# Shaping a minibinder for a Lactococcus HEAT repeat protein

The target was a HEAT repeat domain-containing protein from Lactococcus, possibly a single domain of it.

Target sequence: MGKLLEDIKQSLENERDFNKTINILKPLDDEVLREALIWLAIDSQNMSYYFLILQLIQENKTWTHHLTASRVLSVSLVSFEGAENIALNHLRRAIELDNDNVELKLELVSFFESPEKLVSEEEVKFIIKNYYRFASKDLQERIDNIVKRRNWESNNLL

Starting design, a 64-residue minibinder: MIKKILKRQFKKISKETQFTWLERLRELIELASRRGKDSSPYREIKEFLKEVKKETGIEVFIAV

A model of the two together, with the target as the first chain:
Amino acid sequence: MGKLLEDIKQSLENERDFNKTINILKPLDDEVLREALIWLAIDSQNMSYYFLILQLIQENKTWTHHLTASRVLSVSLVSFEGAENIALNHLRRAIELDNDNVELKLELVSFFESPEKLVSEEEVKFIIKNYYRFASKDLQERIDNIVKRRNWESNNLL
Amino acid sequence: MIKKILKRQFKKISKETQFTWLERLRELIELASRRGKDSSPYREIKEFLKEVKKETGIEVFIAV
């Protein structure tokens, strides 16, 4: 990981060679790619790391690339104007591309209560009712807190 | 260094975004934990979350 991050950073930030950087990223496993771009984007606060994953999406539209774009914006680059909204749009594209993926649908819960209110109560309640049992322990605890905070216990979601 | 970056981002975003963003930082600390729980990124993220809880009352659950 460390050498890979140095090579990507050198190619993009010092050499300013976008095409060379794309060629470094293309052969990476999806999880390695996602981790690398999350770290590089948070350390640099440089939108170019989002533009890299946009180019990869354009060349090969996969749900994993869209998830990576969503995470780079919503975790690493959250302070940029519109980042959370654009990240949500990428997550919805990932869900469309892998519609059987319960974990992607559960990720929508992390966008509930955002200032733009792009995920409705009805959608979150549907996700909780149908997919809570598949959520990780950490996510179940987050959902439990939402249910309690919103007084949704009477809705029989769990 | 990552703690300083996280504090700067936290101050730039709205309170509603702070709330949603802090919950998504579970993903970042999971990535950091793969480098070891005694690693600098892992410790810095945990310290940041503890300071946020003290200042705002917002708690982020972290599986240990």
């Amino acid at each position: 990981m460390g050498k890979l991050l140095e090579d990507i950073k050198q190619s993009l930030e010092n050499e300013r060679d976008f095409n060379k950087t794309i060629n470094i990223l293309k052969p990476l496993d999806d999880e390695v790619l996602r981790e690398a771009l999350i770290w590089l984007a948070i350390d640099s606060q440089n939108m170019s790391y989002y533009f890299l994953i946009l180019q990869l999406i354009q060349e090969n539209k996969t749900w994993t690339h869209h998830l990576t774009a969503s995470r780079v914006l919503s975790v690493s680059l959250v302070s940029f104007e519109g980042a959370e909204n654009i990240a949500l749009n990428h997550l919805r594209r990932a869900i469309e591309l892998d519609n059987d993926n319960v974990e992607l649908k559960l990720e929508l819960v992390s966008f509930f209560e955002s200032p733009e209110k792009l995920v409705s109560e009805e959608e979150v309640k549907f996700i909780i009712k149908n997919y809570y049992r598949f959520a990780s322990k950490d996510l179940q605890e987050r959902i439990d807190n939402i249910v309690k905070r919103r007084n949704w216990e009477s809705n029989n979601l769990l | 260094m990552i703690k300083k970056i996280l504090k700067r981002q936290f101050k730039k975003i709205s309170k509603e975004t702070q709330f949603t963003w802090l919950e998504r930082l579970r993903e970042l600390i999971e990535l950091a934990s793969r480098r070891g729980k005694d690693s600098s990124p892992y410790r810095e993220i945990k310290e940041f979350l503890k300071e946020v809880k003290k200042e705002t009352g917002i708690e982020v659950f972290i599986a240990v």

The target's site ran from a nonpolar patch at W39 and I42, through a central stretch around V75 and E84, to a charged edge bearing E113, D138 and R142. The binder covered it mainly with its first two helices.

Each step applied script-chosen mutations to the running best, initially the starting design. Nothing was measured: structures and outcomes alike came from computational prediction.

## Along the second helix

Step 1 was L31M, which, per the model, probably impaired recognition of the target. Leucine had rested against the target's E35, I38 and W39, whereas methionine only grazed target R71. A compact, branched side chain seemed to suit that patch better.

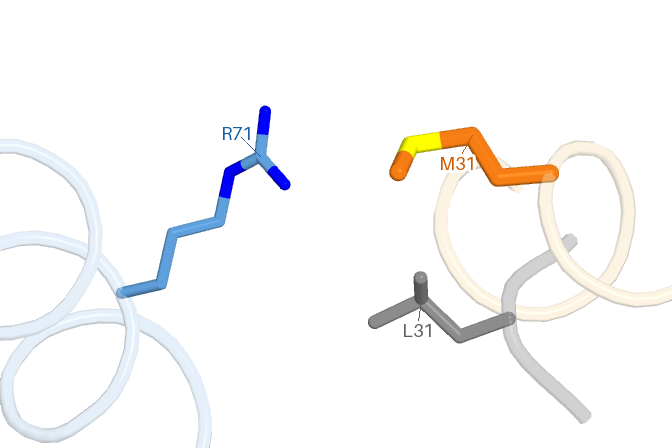
L31M near target R71, with the old binder overlaid on the new pose, the old side chain gray, the new one orange and the target blue. Each close-up shows one of several predicted models, with close polar atoms joined by dashes; a bond that most other predictions lack is treated as absent in the text.

Step 2, R26W, severely compromised predicted affinity. Arginine had formed a salt bridge, a pairing of opposite charges, with the target's D138. Neutral tryptophan found no steady partner, and the binder's E27 also lost its bridge to target R71.

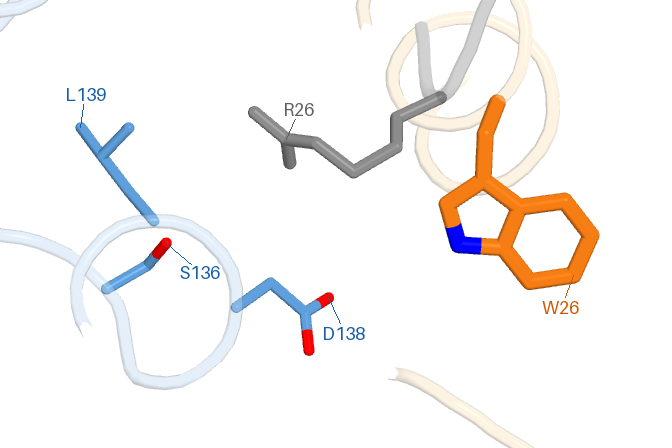
R26W beside target S136, D138 and L139.

Step 3, R26M, underperformed the running best in the prediction. Methionine also gave up target D138 and merely brushed target R142. Since two differently shaped neutral residues both fared worse, the missing charge was a likely cause.

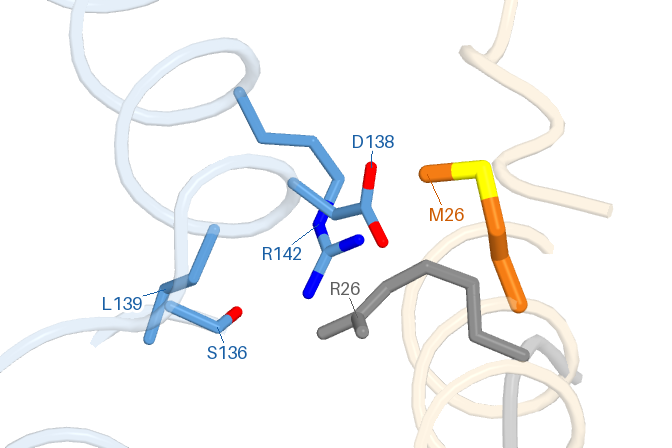
R26M with target D138, L139 and R142.

In step 4, the E23D variant was modelled to bind about as favorably as the running best. Although a carbon shorter, aspartate kept the salt bridge to target R142. Ties were not carried forward, so glutamate stayed.

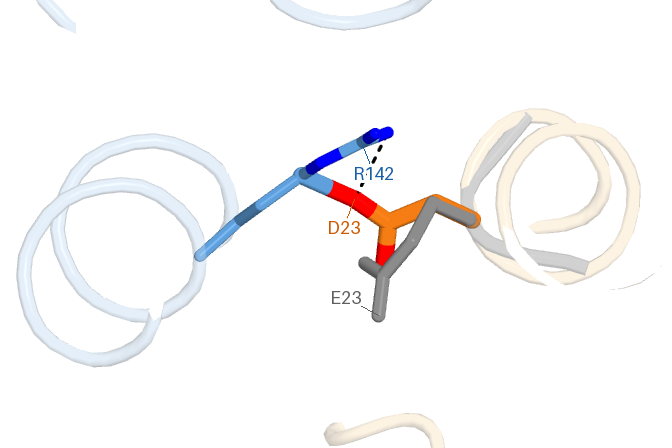
E23D and target R142.

Step 5, T20E, probably impaired recognition greatly, according to the model. Threonine had hydrogen-bonded to the target's E84 and touched its S114. Glutamate bridged to target R142 but sat close to the negative target E113, and the pose shifted. Repulsion may have added to the cost of the lost contacts.

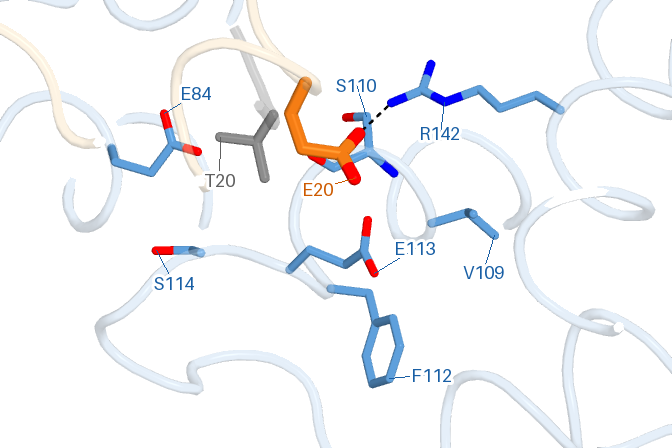
T20E among target E84, S110, E113 and R142.

## The central stretch and its flanks

Step 6, Q9N/I13V/R35A, sharply lowered expected affinity. On the first helix, Q9 had hydrogen-bonded to target Q45 and the backbone of target S76. The following loop's I13 had lain against target V78 and S79, and the second helix's R35 against target W39. All three side chains shrank, but the model could not place this variant reliably, and no single mutation could be blamed.

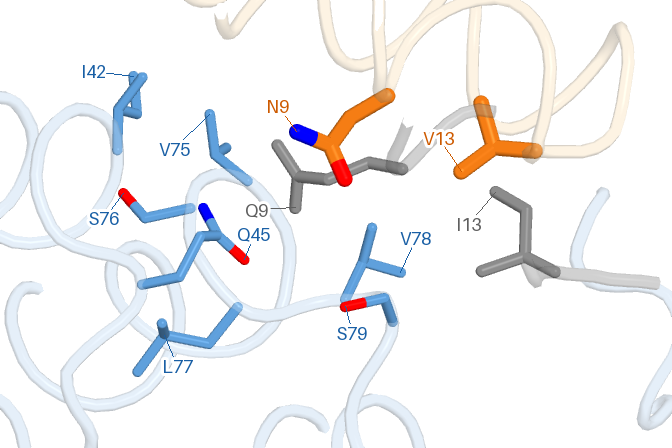
Q9N and I13V with target Q45, S76, V78 and S79.

Step 7, R24K on the second helix, fell far short of the running best in the prediction. Arginine had bridged to target E84 while hydrogen-bonding to the backbones of target S74 and S110. Lysine kept the bridge and the S110 bond but lost the S74 bond, and binder E27 switched from target R71 to R142. Charge alone apparently could not replace arginine's forked tip, which donates hydrogen bonds over a wider span.

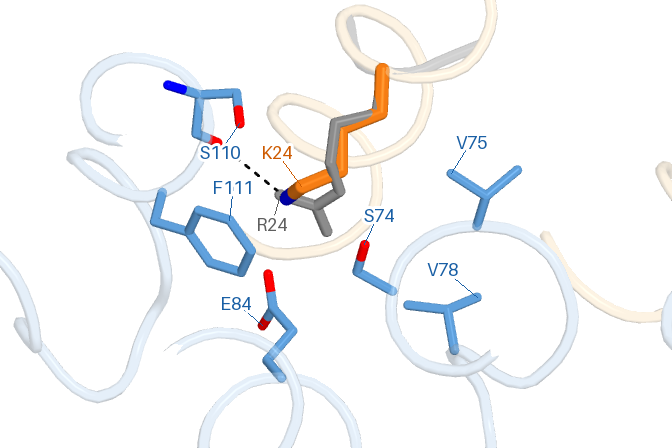
R24K amid target S74, E84, S110 and F111.

## Around the target's W39 and D138

In step 8, the A32R variant was computed to bind less favorably than the running best. This second-helix alanine had nestled against target W39. Arginine traded that contact for a salt bridge to target E35, while binder T20 lost its hydrogen bond to target E84. The new charge pair apparently did not repay the disruption.

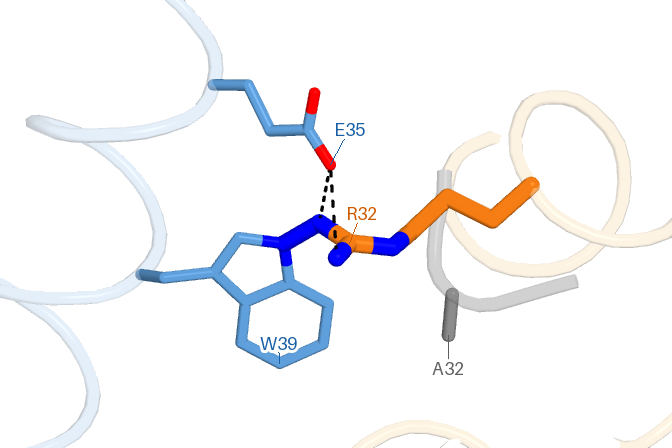
A32R near target E35 and W39, with the old binder overlaid on the new pose.

Step 9, P41Q on the third helix, probably left recognition intact, per the model. Glutamine leaned on target W39 as proline had, and binder I45 joined it without evident benefit.

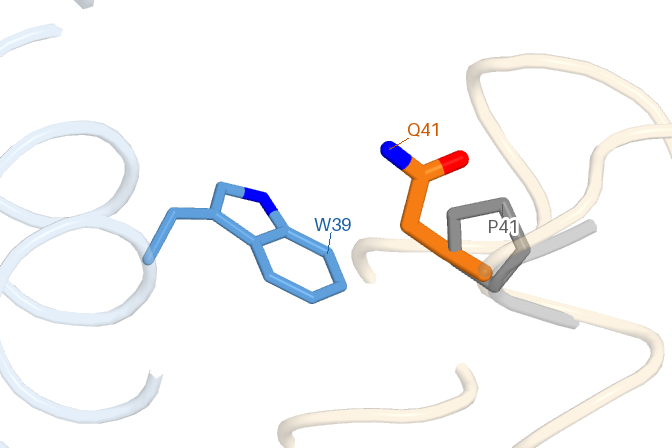
P41Q beside target W39.

Step 10, F61Y in the binder's tail, left predicted affinity essentially unaltered. Phenylalanine had touched the target's D138 and E141, and the more polar tyrosine kept only E141, suggesting that the ring's contact with D138 mattered little. The starting design remained the running best.

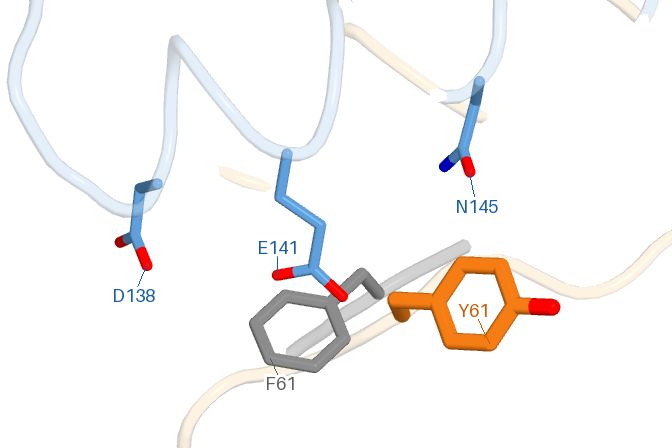
F61Y with target D138, E141 and N145.

## From the first helix into the center

Step 11, Q9I, outperformed the running best in the prediction and was carried forward. Isoleucine gave up glutamine's hydrogen bonds to target Q45 and S76, but still lay against Q45 and now reached target I42. Nonpolar packing here was plausibly worth more than hydrogen bonds that water could also supply.

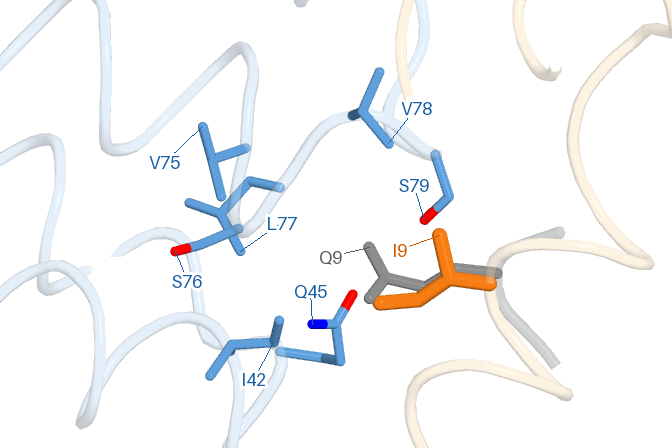
Q9I near target I42, Q45 and S76.

In step 12, the T17M/T20V/E27V variant was modelled to bind more favorably than the running best, and replaced it. T17 had only skimmed the target's V78, E84 and P115, whereas methionine settled against them. V20 exchanged threonine's hydrogen bond to target E84 for contact with target E113, without the like charge that T20E had brought. V27 gave up the bridge to target R71 and met target V75, as binder L28 now did too. A more nonpolar face on the second helix may explain the gain, though no mutation was tested alone.

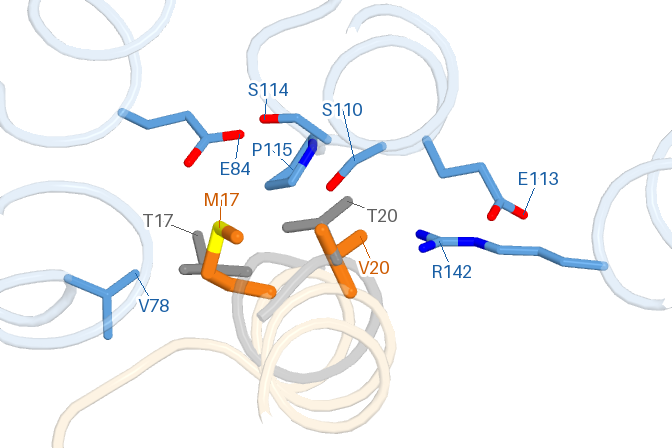
T20V and T17M among target V78, E84, E113 and P115.

Step 13, M1N/R24L/A32L, probably weakened recognition substantially, the model indicated. The binder's first residue lost a faint contact with target D43, and L32 touched target W39 as alanine had. L24 still met target S74, but could form neither arginine's bridge to target E84 nor its hydrogen bonds. Given R24K, that loss was the leading suspect, although this step did not isolate it.

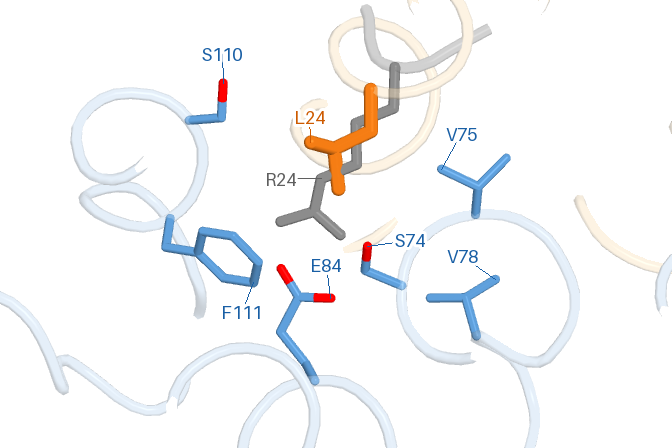
R24L with target S74, E84, S110 and F111.

## The rim and the second helix

Step 14, R34K on the second helix, left expected affinity about the same. Arginine had hardly reached target E35 and lysine had no steady partner, so there was seemingly little to lose.

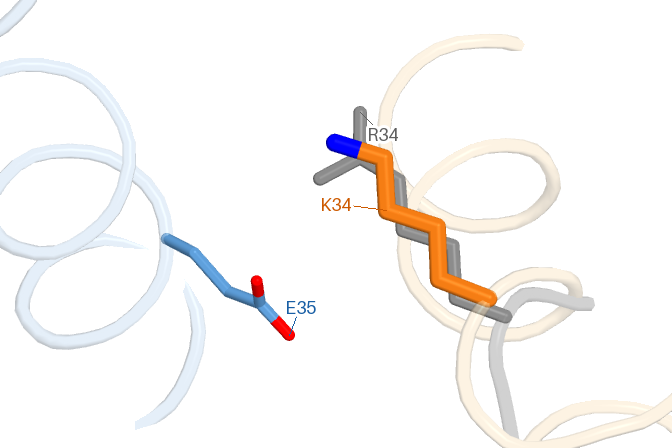
R34K near target E35.

Step 15, I2A/E16D/A63L, roughly matched the running best in the prediction and was not kept. Shrinking I2 on the first helix removed its contact with target W39, which binder M1 picked up. On the second helix, D16 retained glutamate's contact with target P115. In the tail, A63's backbone hydrogen bond to target D138 gave way to leucine packing. These changes may have been minor or may have offset one another.

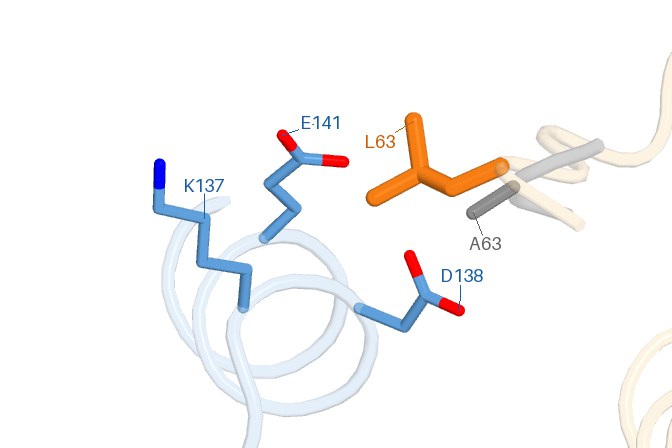
A63L beside target K137, D138 and E141.

In step 16, the V20M/L31Y/I45A variant was computed to bind less favorably than the running best. M20 kept valine's contact with target E113 and added target S110, while A45 on the third helix rested on target W39, which isoleucine had only grazed. Y31 left leucine's place against the target's E35, I38 and W39 and hydrogen-bonded to target E31. That echoed L31M, though the other mutations may have contributed.

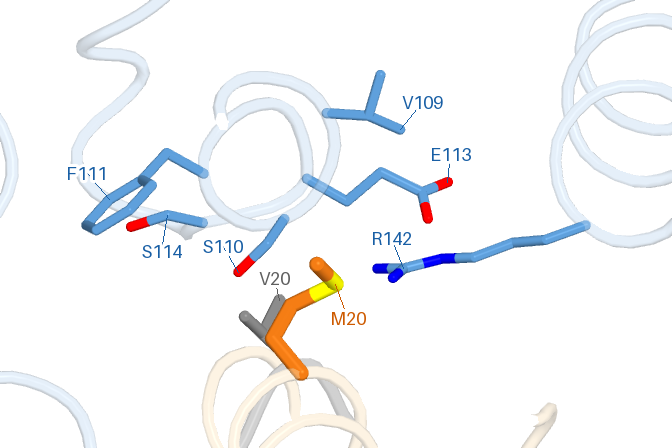
V20M among target S110, E113 and S114.

## What this target wants

The best design overall carried Q9I/T17M/T20V/E27V. It was predicted to bind better than the start, with a confidently modelled interface.

Final sequence: MIKKILKRIFKKISKEMQFVWLERLRVLIELASRRGKDSSPYREIKEFLKEVKKETGIEVFIAV

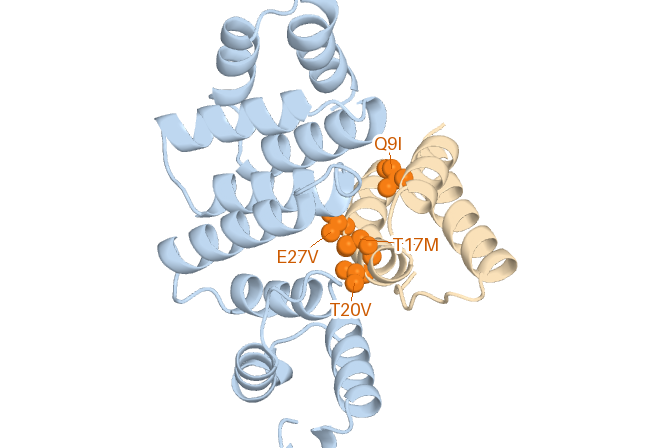
The final complex, with the target pale blue, the binder pale orange and side chains that differ from the start as orange spheres.

The predictions favor a polar anchor surrounded by nonpolar packing. The anchor is binder R24, which pairs with the target's E84 and hydrogen-bonds to its S74 and S110. Around it, they favor isoleucine at binder position 9 against target I42, leucine at 31 against target I38 and W39, and the binder's M17, V20 and V27 as a set. Binder W21 and L28 also sit against target V75, but were never varied.

At the charged edge, the predictions accept either acidic residue at binder position 23 and prefer arginine at 26, although its bridge to target D138 was absent from the final interface. Binder positions 34, 41 and 61 tolerated the replacements tried. The changes to avoid, according to the model, are glutamate at 20, arginine at 32, methionine and possibly tyrosine at 31, and replacing R24, even with lysine.